# Reshaping a nanobody against PTS system cellobiose-specific transporter subunit IIA

The target is PTS system cellobiose-specific transporter subunit IIA: MNEKIFEISFGIIGHAGDAKSTAHEALAEAKEGNFEKARELLKEASETLNKAHRFQTELIQAEASGEKTEMGVVLVHSQDHLMTTMNFLQLAKEFVDMYEFIFKKIG

The starting binder is a nanobody, numbered sequentially along its chain: EVQLVESGGGLVQPGGSLTLSCAASGFIISLSALAWYRQAPGKKRELVAFIDDDPISGYMDSVKGRFTISRDNAKNSVYLQMNSLRAEDTAVYYCAARRRRKGSLSWGQGTLVTVSS

Folding the sequences together gives this model.
Amino acid sequence: MNEKIFEISFGIIGHAGDAKSTAHEALAEAKEGNFEKARELLKEASETLNKAHRFQTELIQAEASGEKTEMGVVLVHSQDHLMTTMNFLQLAKEFVDMYEFIFKKIG
Amino acid sequence: EVQLVESGGGLVQPGGSLTLSCAASGFIISLSALAWYRQAPGKKRELVAFIDDDPISGYMDSVKGRFTISRDNAKNSVYLQMNSLRAEDTAVYYCAARRRRKGSLSWGQGTLVTVSS
């Protein structure tokens, strides 16, 4: 695995993991009724996830310019992290809406 | 305060082994991606190995089969086991972490590894 692909994979994994962790924190805030804070954290998670997407764009541009891209388990794992975190973030946004709906109905 | 403190560097003969440790304080590593970088004199700092929270680890080609990264979340620490050391492994080794809600890596001060006869 060449050095650039290795570094890109680490970047994707790191930023996707950070975004997932921030989204978990947003859910914790929503459970306590702190919906403004929860949405602020979800926005932060989205911005962090965009950093992972930018690393993925580097892969696409390298391939388009004729560079060799070697597929390895680490690169595949980075894509798994990215896609599962994207899905989790979307679900977290729905859960924050649900917590707010419930609080308004009973609180 | 956030700190990453490397230890375990030293002088070792070719073919020898060394274990680097990195103790984190001021944050919990359990959800962080962690890495070892190295910088030889006159060269760019390069990513040697990383480990995520899964855990899945990755290695640069020149160290595969010789180096092993591991984490101990209970001790808030990450390790690099270095076997079959070569002269080209001589460098300052840095521990790095992707902390929650930080845009850049957090770095330790480094520990020197010298592989020489």

Every structure, gain, loss and neutral result here is computed rather than measured.

## CDR2 and the charged CDR3 loop

The first variant is I56L/G58M/Y59L/K102Y. Binder I56 rests on target H77, while the other three residues only graze the target. With these swaps, the complex is predicted to form less readily than with the starting design, our baseline. Binder M58 gains packing on target F6 and V74, but binder R101 loses its backbone hydrogen bond to target D18, which may outweigh that gain.

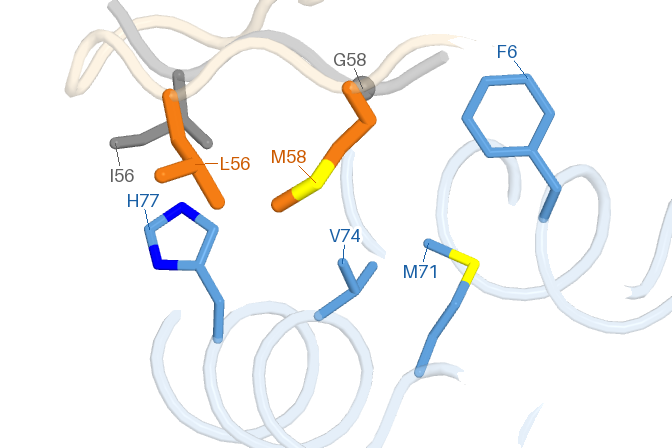
G58M and I56L near target F6, V74 and H77, with old side chains gray, new ones orange and target residues blue. In every panel, a dashed line is a polar contact in that particular model; the description keeps to bonds found in a majority of the models.

In D53S/R98K/R100L/S104A, the main contacts belong to the arginines: binder R98 lies against target G14 and H15, and binder R100 bonds to target S21 and E25. Checked in silico, this looks like a downgrade. The salt bridge from position 100 to target E25 disappears and binder L105 leaves target F10, though no single swap can be blamed.

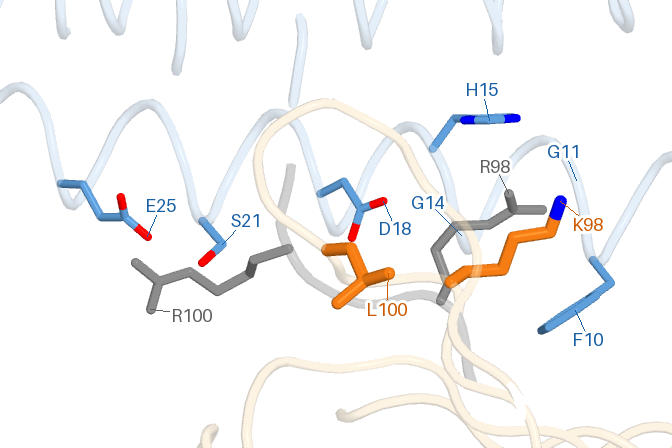
R98K and R100L near target G14, H15, D18 and E25.

A33Q/S57T/R98K/R100L repeats the arginine swaps, and also changes binder A33, which sits on target F10, and binder S57, which skims target V74. Given these, the binder is predicted to bind far worse. No reliable complex emerges. A polar glutamine may suit the phenyl ring poorly, but its effect is not isolated.

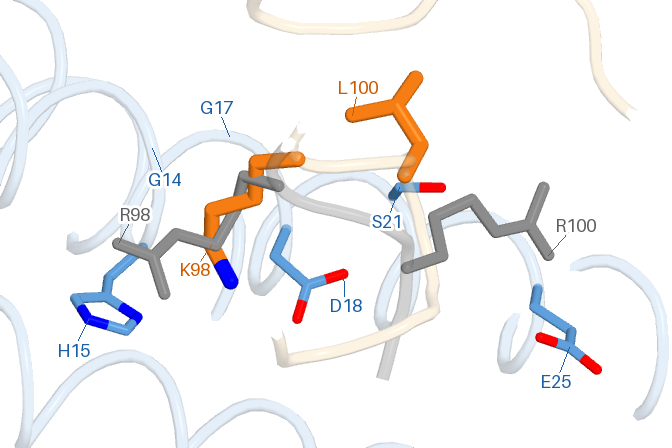
R98K and R100L beside target G14, D18, S21 and E25.

Y59F removes a hydroxyl from a residue that brushes target M1 and F6. The complex is expected to form about as readily, and the swap is not kept. The light contacts persist, suggesting that the hydroxyl matters little, although binder R100 loses its hydrogen bond to target S21.

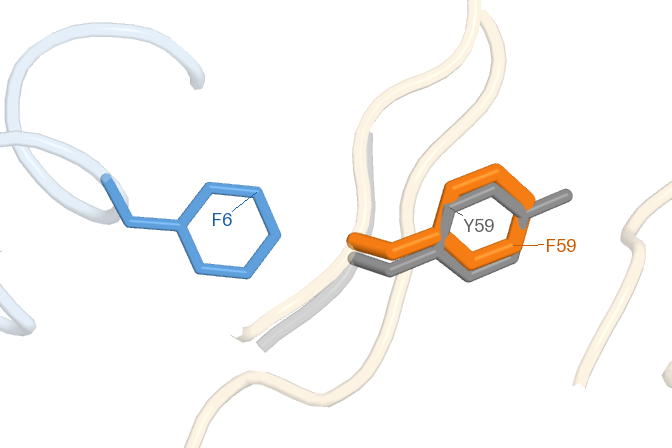
Y59F beside target F6.

F50R replaces a ring nestled among target F6, F10, I13 and V74. In silico, it looks like a severe downgrade. The binder has no dependable placement, probably because a charged side chain is costly to bury in this hydrophobic patch.

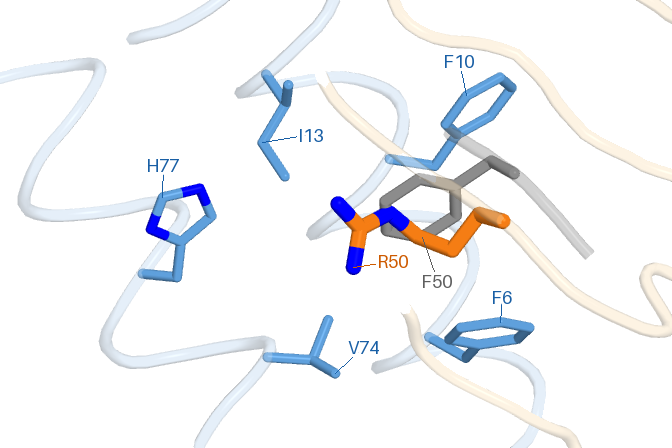
F50R among target F6, F10, I13 and V74.

Next comes D52Q/R101N/L105V. Binder D52 hydrogen-bonds to target H77, binder R101 forms a salt bridge with target E25, and binder L105 leans on target F10. So altered, the binder is expected to bind much worse. No convincing arrangement is found, perhaps because several separate anchors change at once.

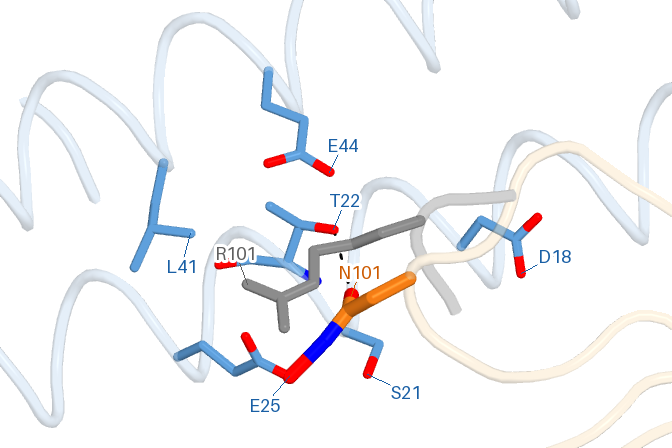
R101N near target D18, E25 and E44.

R99I changes a residue with only a glancing contact to target D18. If the binder undergoes this swap, the complex is predicted to form as readily, so the starting design remains the baseline. Isoleucine is equally peripheral, which may explain the tolerance, though binder R100 again loses its bond to target S21.

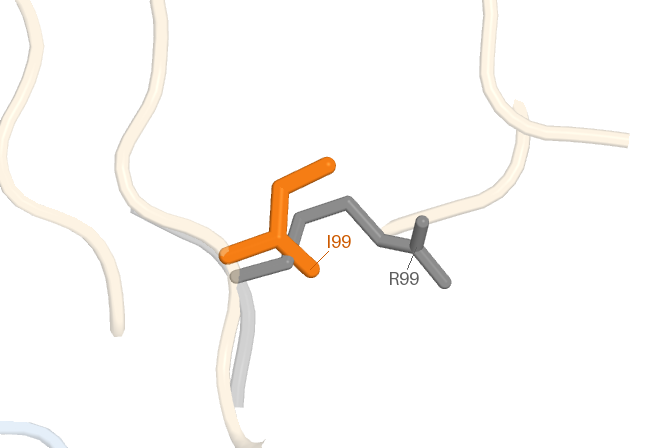
R99I, with no target residue close enough to draw.

## Around target H77 and D18

I56F puts an aromatic ring where isoleucine meets target H77. Checked computationally, it looks like an upgrade and becomes the baseline. Binder F56 covers target V73 and V74 as well as H77, and binder R98 gains a hydrogen bond to target H15. The broader side chain probably buries nonpolar surface that isoleucine cannot reach.

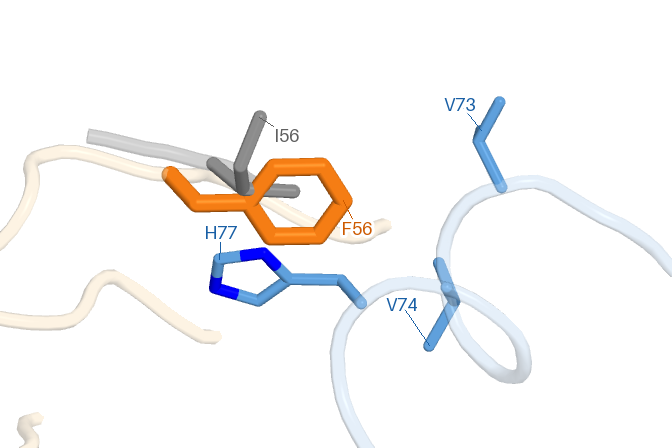
I56F beside target V73, V74 and H77.

L34Y/F56Y/Y59F adds a hydroxyl to that ring on target V73, V74 and H77, and alters two marginal residues. The binder is predicted to bind no differently, and the baseline stays. Binder Y56 trades target V73 for I13. Binder R98 gains a salt bridge to target D18 while binder D52 loses its hold on target I13 and H77, so the changes may cancel.

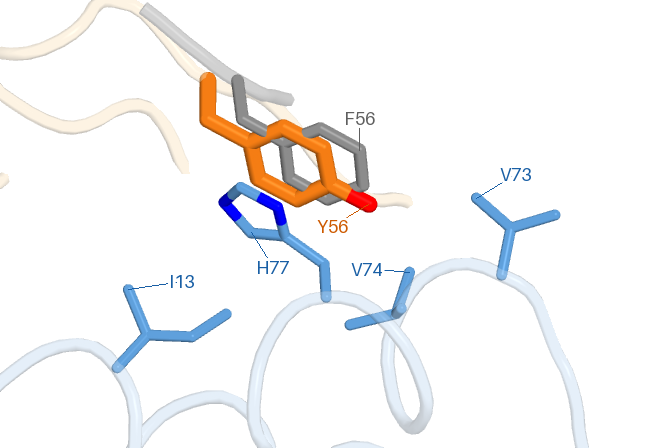
F56Y near target I13, V73, V74 and H77.

In G58W/R98Q/K102Y, binder R98 starts against target G14 and H15, binder G58 skirts target F6 and V74, and binder K102 grazes target D18. The complex is predicted to form far less readily. There is no trustworthy structure to inspect, but crowding by tryptophan and the loss of positive charge near an acidic surface are plausible causes.

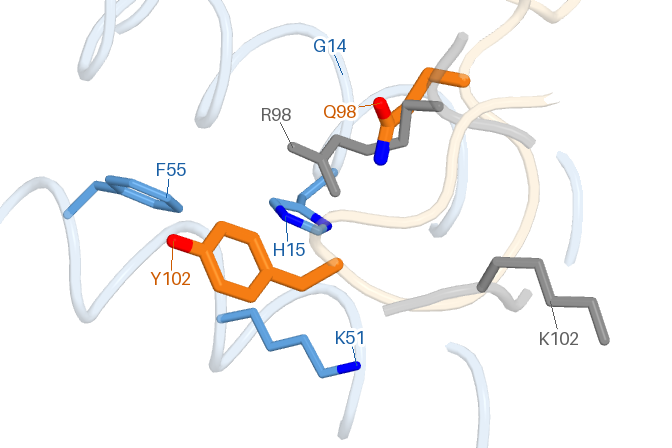
R98Q and K102Y near target G14, H15, K51 and F55.

L31I/S32L/R98K changes two CDR1 residues with no lasting contact, plus the arginine on target G14 and H15. In silico this looks like an upgrade, and all three swaps join the baseline. Binder L32 and K98 both pack against target D18, and the lysine forms a salt bridge with it. Binder I31 stays out of contact, so the other two swaps are the likelier contributors.

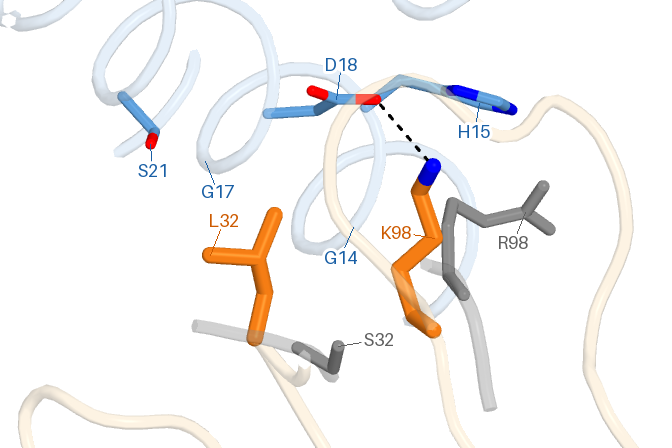
R98K and S32L near target G14, H15 and D18.

G103D adds an acid where glycine hardly reaches target H15 and K51. Given this swap, the binder is expected to bind about the same, so the swap is not carried forward. Binder D103 forms a salt bridge with target K51, but the cost of pulling water from both charges may offset the attraction.

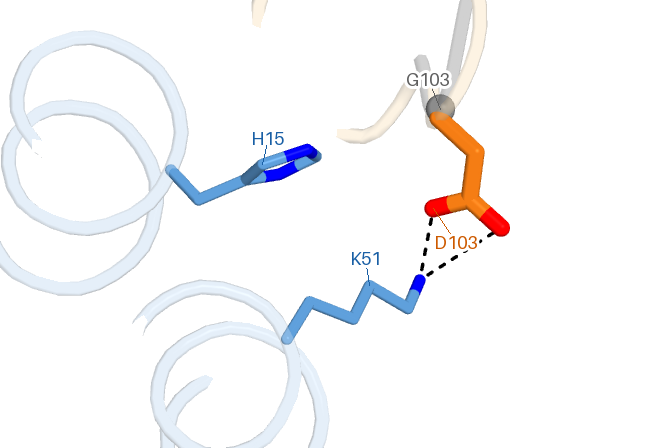
G103D beside target H15 and K51.

F56H replaces the ring spanning target V73, V74 and H77. The complex is expected to form less readily. Histidine hydrogen-bonds to target H77 but gives up both valines, suggesting that nonpolar coverage is worth more here than an added polar bond.

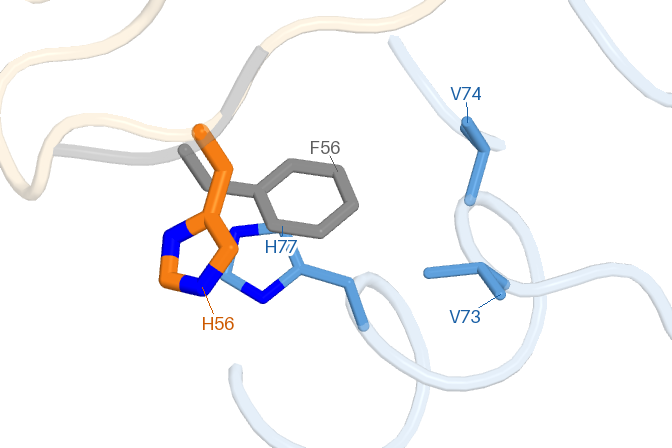
F56H beside target V73, V74 and H77.

## The acidic patch and the surface around target F10

In L32V/R100Y/R101K/G103R, binder L32 starts on target D18, both arginines pair with target E25, and binder G103 lies near target K51. The computed result looks like a downgrade. Binder K101 preserves its predecessor's salt bridges, but binder Y100 offers target E25 only a hydrogen bond, and binder K98 loses packing on target D18. Repulsion between binder R103 and target K51 may also contribute.

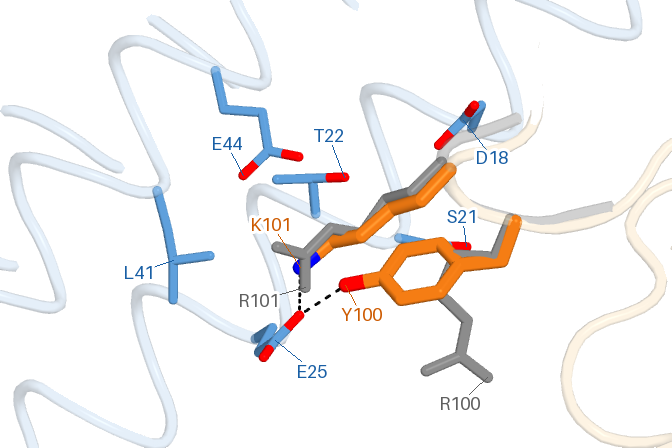
R101K and R100Y near target S21, T22, E25 and E44.

L32H/A35W/R101H/K102I alters binder A35 on target F10, binder R101 bridging target E25 and E44, and two residues near target D18. The binder is predicted to bind far worse. Its position becomes uncertain; tryptophan may overfill the space, and a mostly neutral histidine would replace arginine's charge poorly.

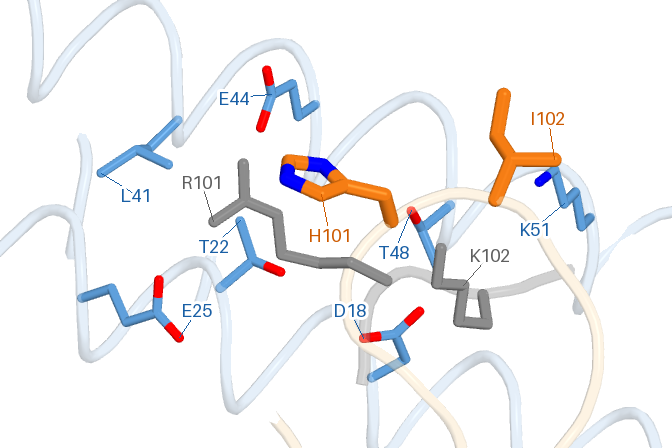
R101H and K102I near target D18, E25, E44 and K51.

A35F/R100Y/R101H again changes the alanine on target F10, along with both arginines paired with target E25. The complex is predicted to form much less readily, and no credible binding geometry appears. Bulk at binder position 35 and lost charge are both suspects, and this variant cannot separate them.

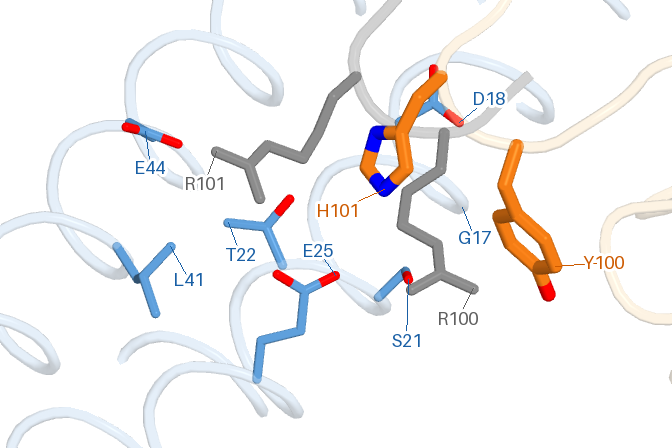
R101H and R100Y near target D18, S21, E25 and E44.

F50Y/F56I/Y59I/L105R changes binder F50 and L105, both on target F10, the ring over target V73, V74 and H77, and the peripheral binder Y59. Checked in silico, it looks like a major downgrade. No bound arrangement is well supported, possibly because polar groups enter the hydrophobic patch just as position 56 loses its reach.

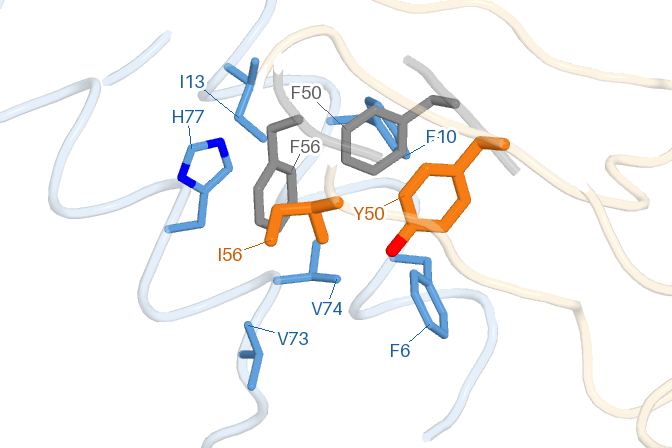
F50Y and F56I among target F6, F10, V74 and H77.

In A33I/D52E/R100L/G103D, binder A33 starts on target F10, and binder D52 on target I13 and H77. Binder R100 contacts target S21 and E25, while binder G103 brushes target H15 and K51. Given these swaps, the binder is predicted to bind better, and this becomes the baseline.

Binder I33 extends to target I13, and the longer binder E52 hydrogen-bonds to both target H77 and H81. Binder L100 lies against target D18 and S21, while binder D103 pairs with target K51. Together these gains seem to outweigh the salt bridge lost at position 100, although G103D alone is neutral.

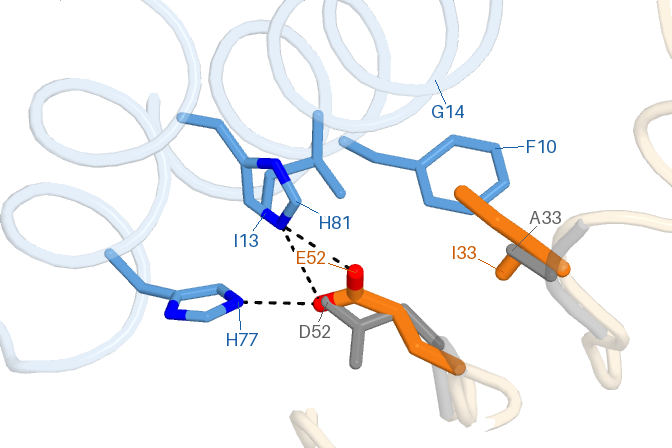
D52E and A33I near target F10, I13, H77 and H81.

F50I/F56Y/L100H/R101Y changes both rings touching target V74, the leucine on target D18 and S21, and the arginine bridging target E25 and E44. The complex is expected to form far less readily. With no reliable structure, lost aromatic packing at position 50 and lost charge at 101 remain only plausible explanations.

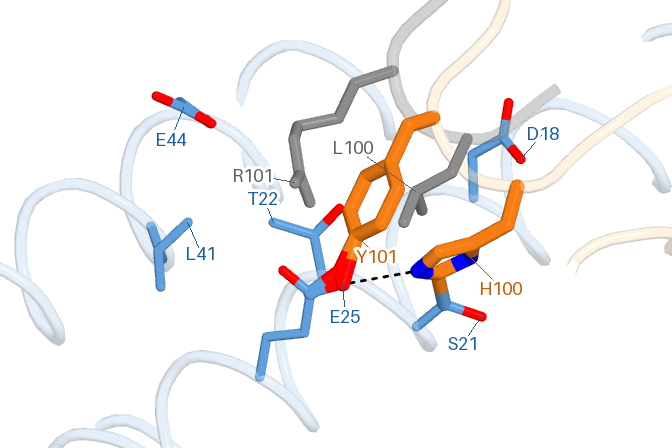
R101Y and L100H near target D18, S21, E25 and E44.

## The whole interface

The best design carries L31I/S32L/A33I/D52E/I56F/R98K/R100L/G103D and is predicted to bind far better than the start, with a confidently modelled interface.

Its sequence is: EVQLVESGGGLVQPGGSLTLSCAASGFIISILILAWYRQAPGKKRELVAFIEDDPFSGYMDSVKGRFTISRDNAKNSVYLQMNSLRAEDTAVYYCAAKRLRKDSLSWGQGTLVTVSS

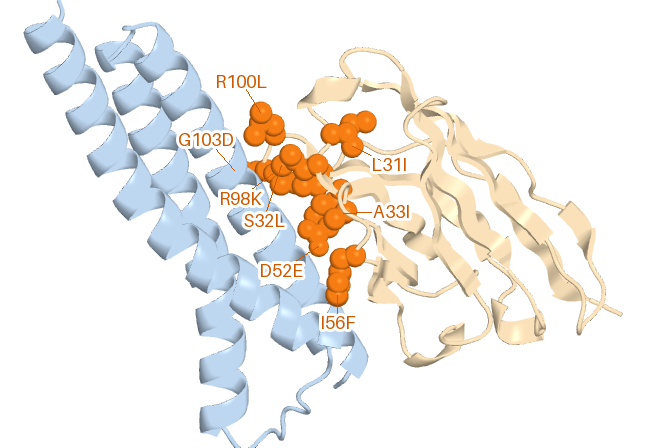
The final complex, with the target pale blue, the binder pale orange and side chains that differ from the start as orange spheres.

The predictions favor a nonpolar surface over target F6, F10 and I13, supplied by binder I33, A35, L47, F50 and L105. Beside it, they favor a broad aromatic side chain at binder position 56, where phenylalanine beats both isoleucine and histidine in single swaps.

Around that core, they favor complementary polar groups: binder E52 reaching target H77 and H81, binder K98 pairing with target D18, and a positive side chain at binder position 101 for target E25 and E44. Leucines at binder positions 32 and 100 add packing near target D18. These preferences come from combined swaps, so each is less certain.

The clearest thing to avoid is arginine in place of binder F50. Large rings at binder position 35, loss of charge at 101 and a positive charge facing target K51 also appear only in variants predicted to bind worse, though always alongside other swaps.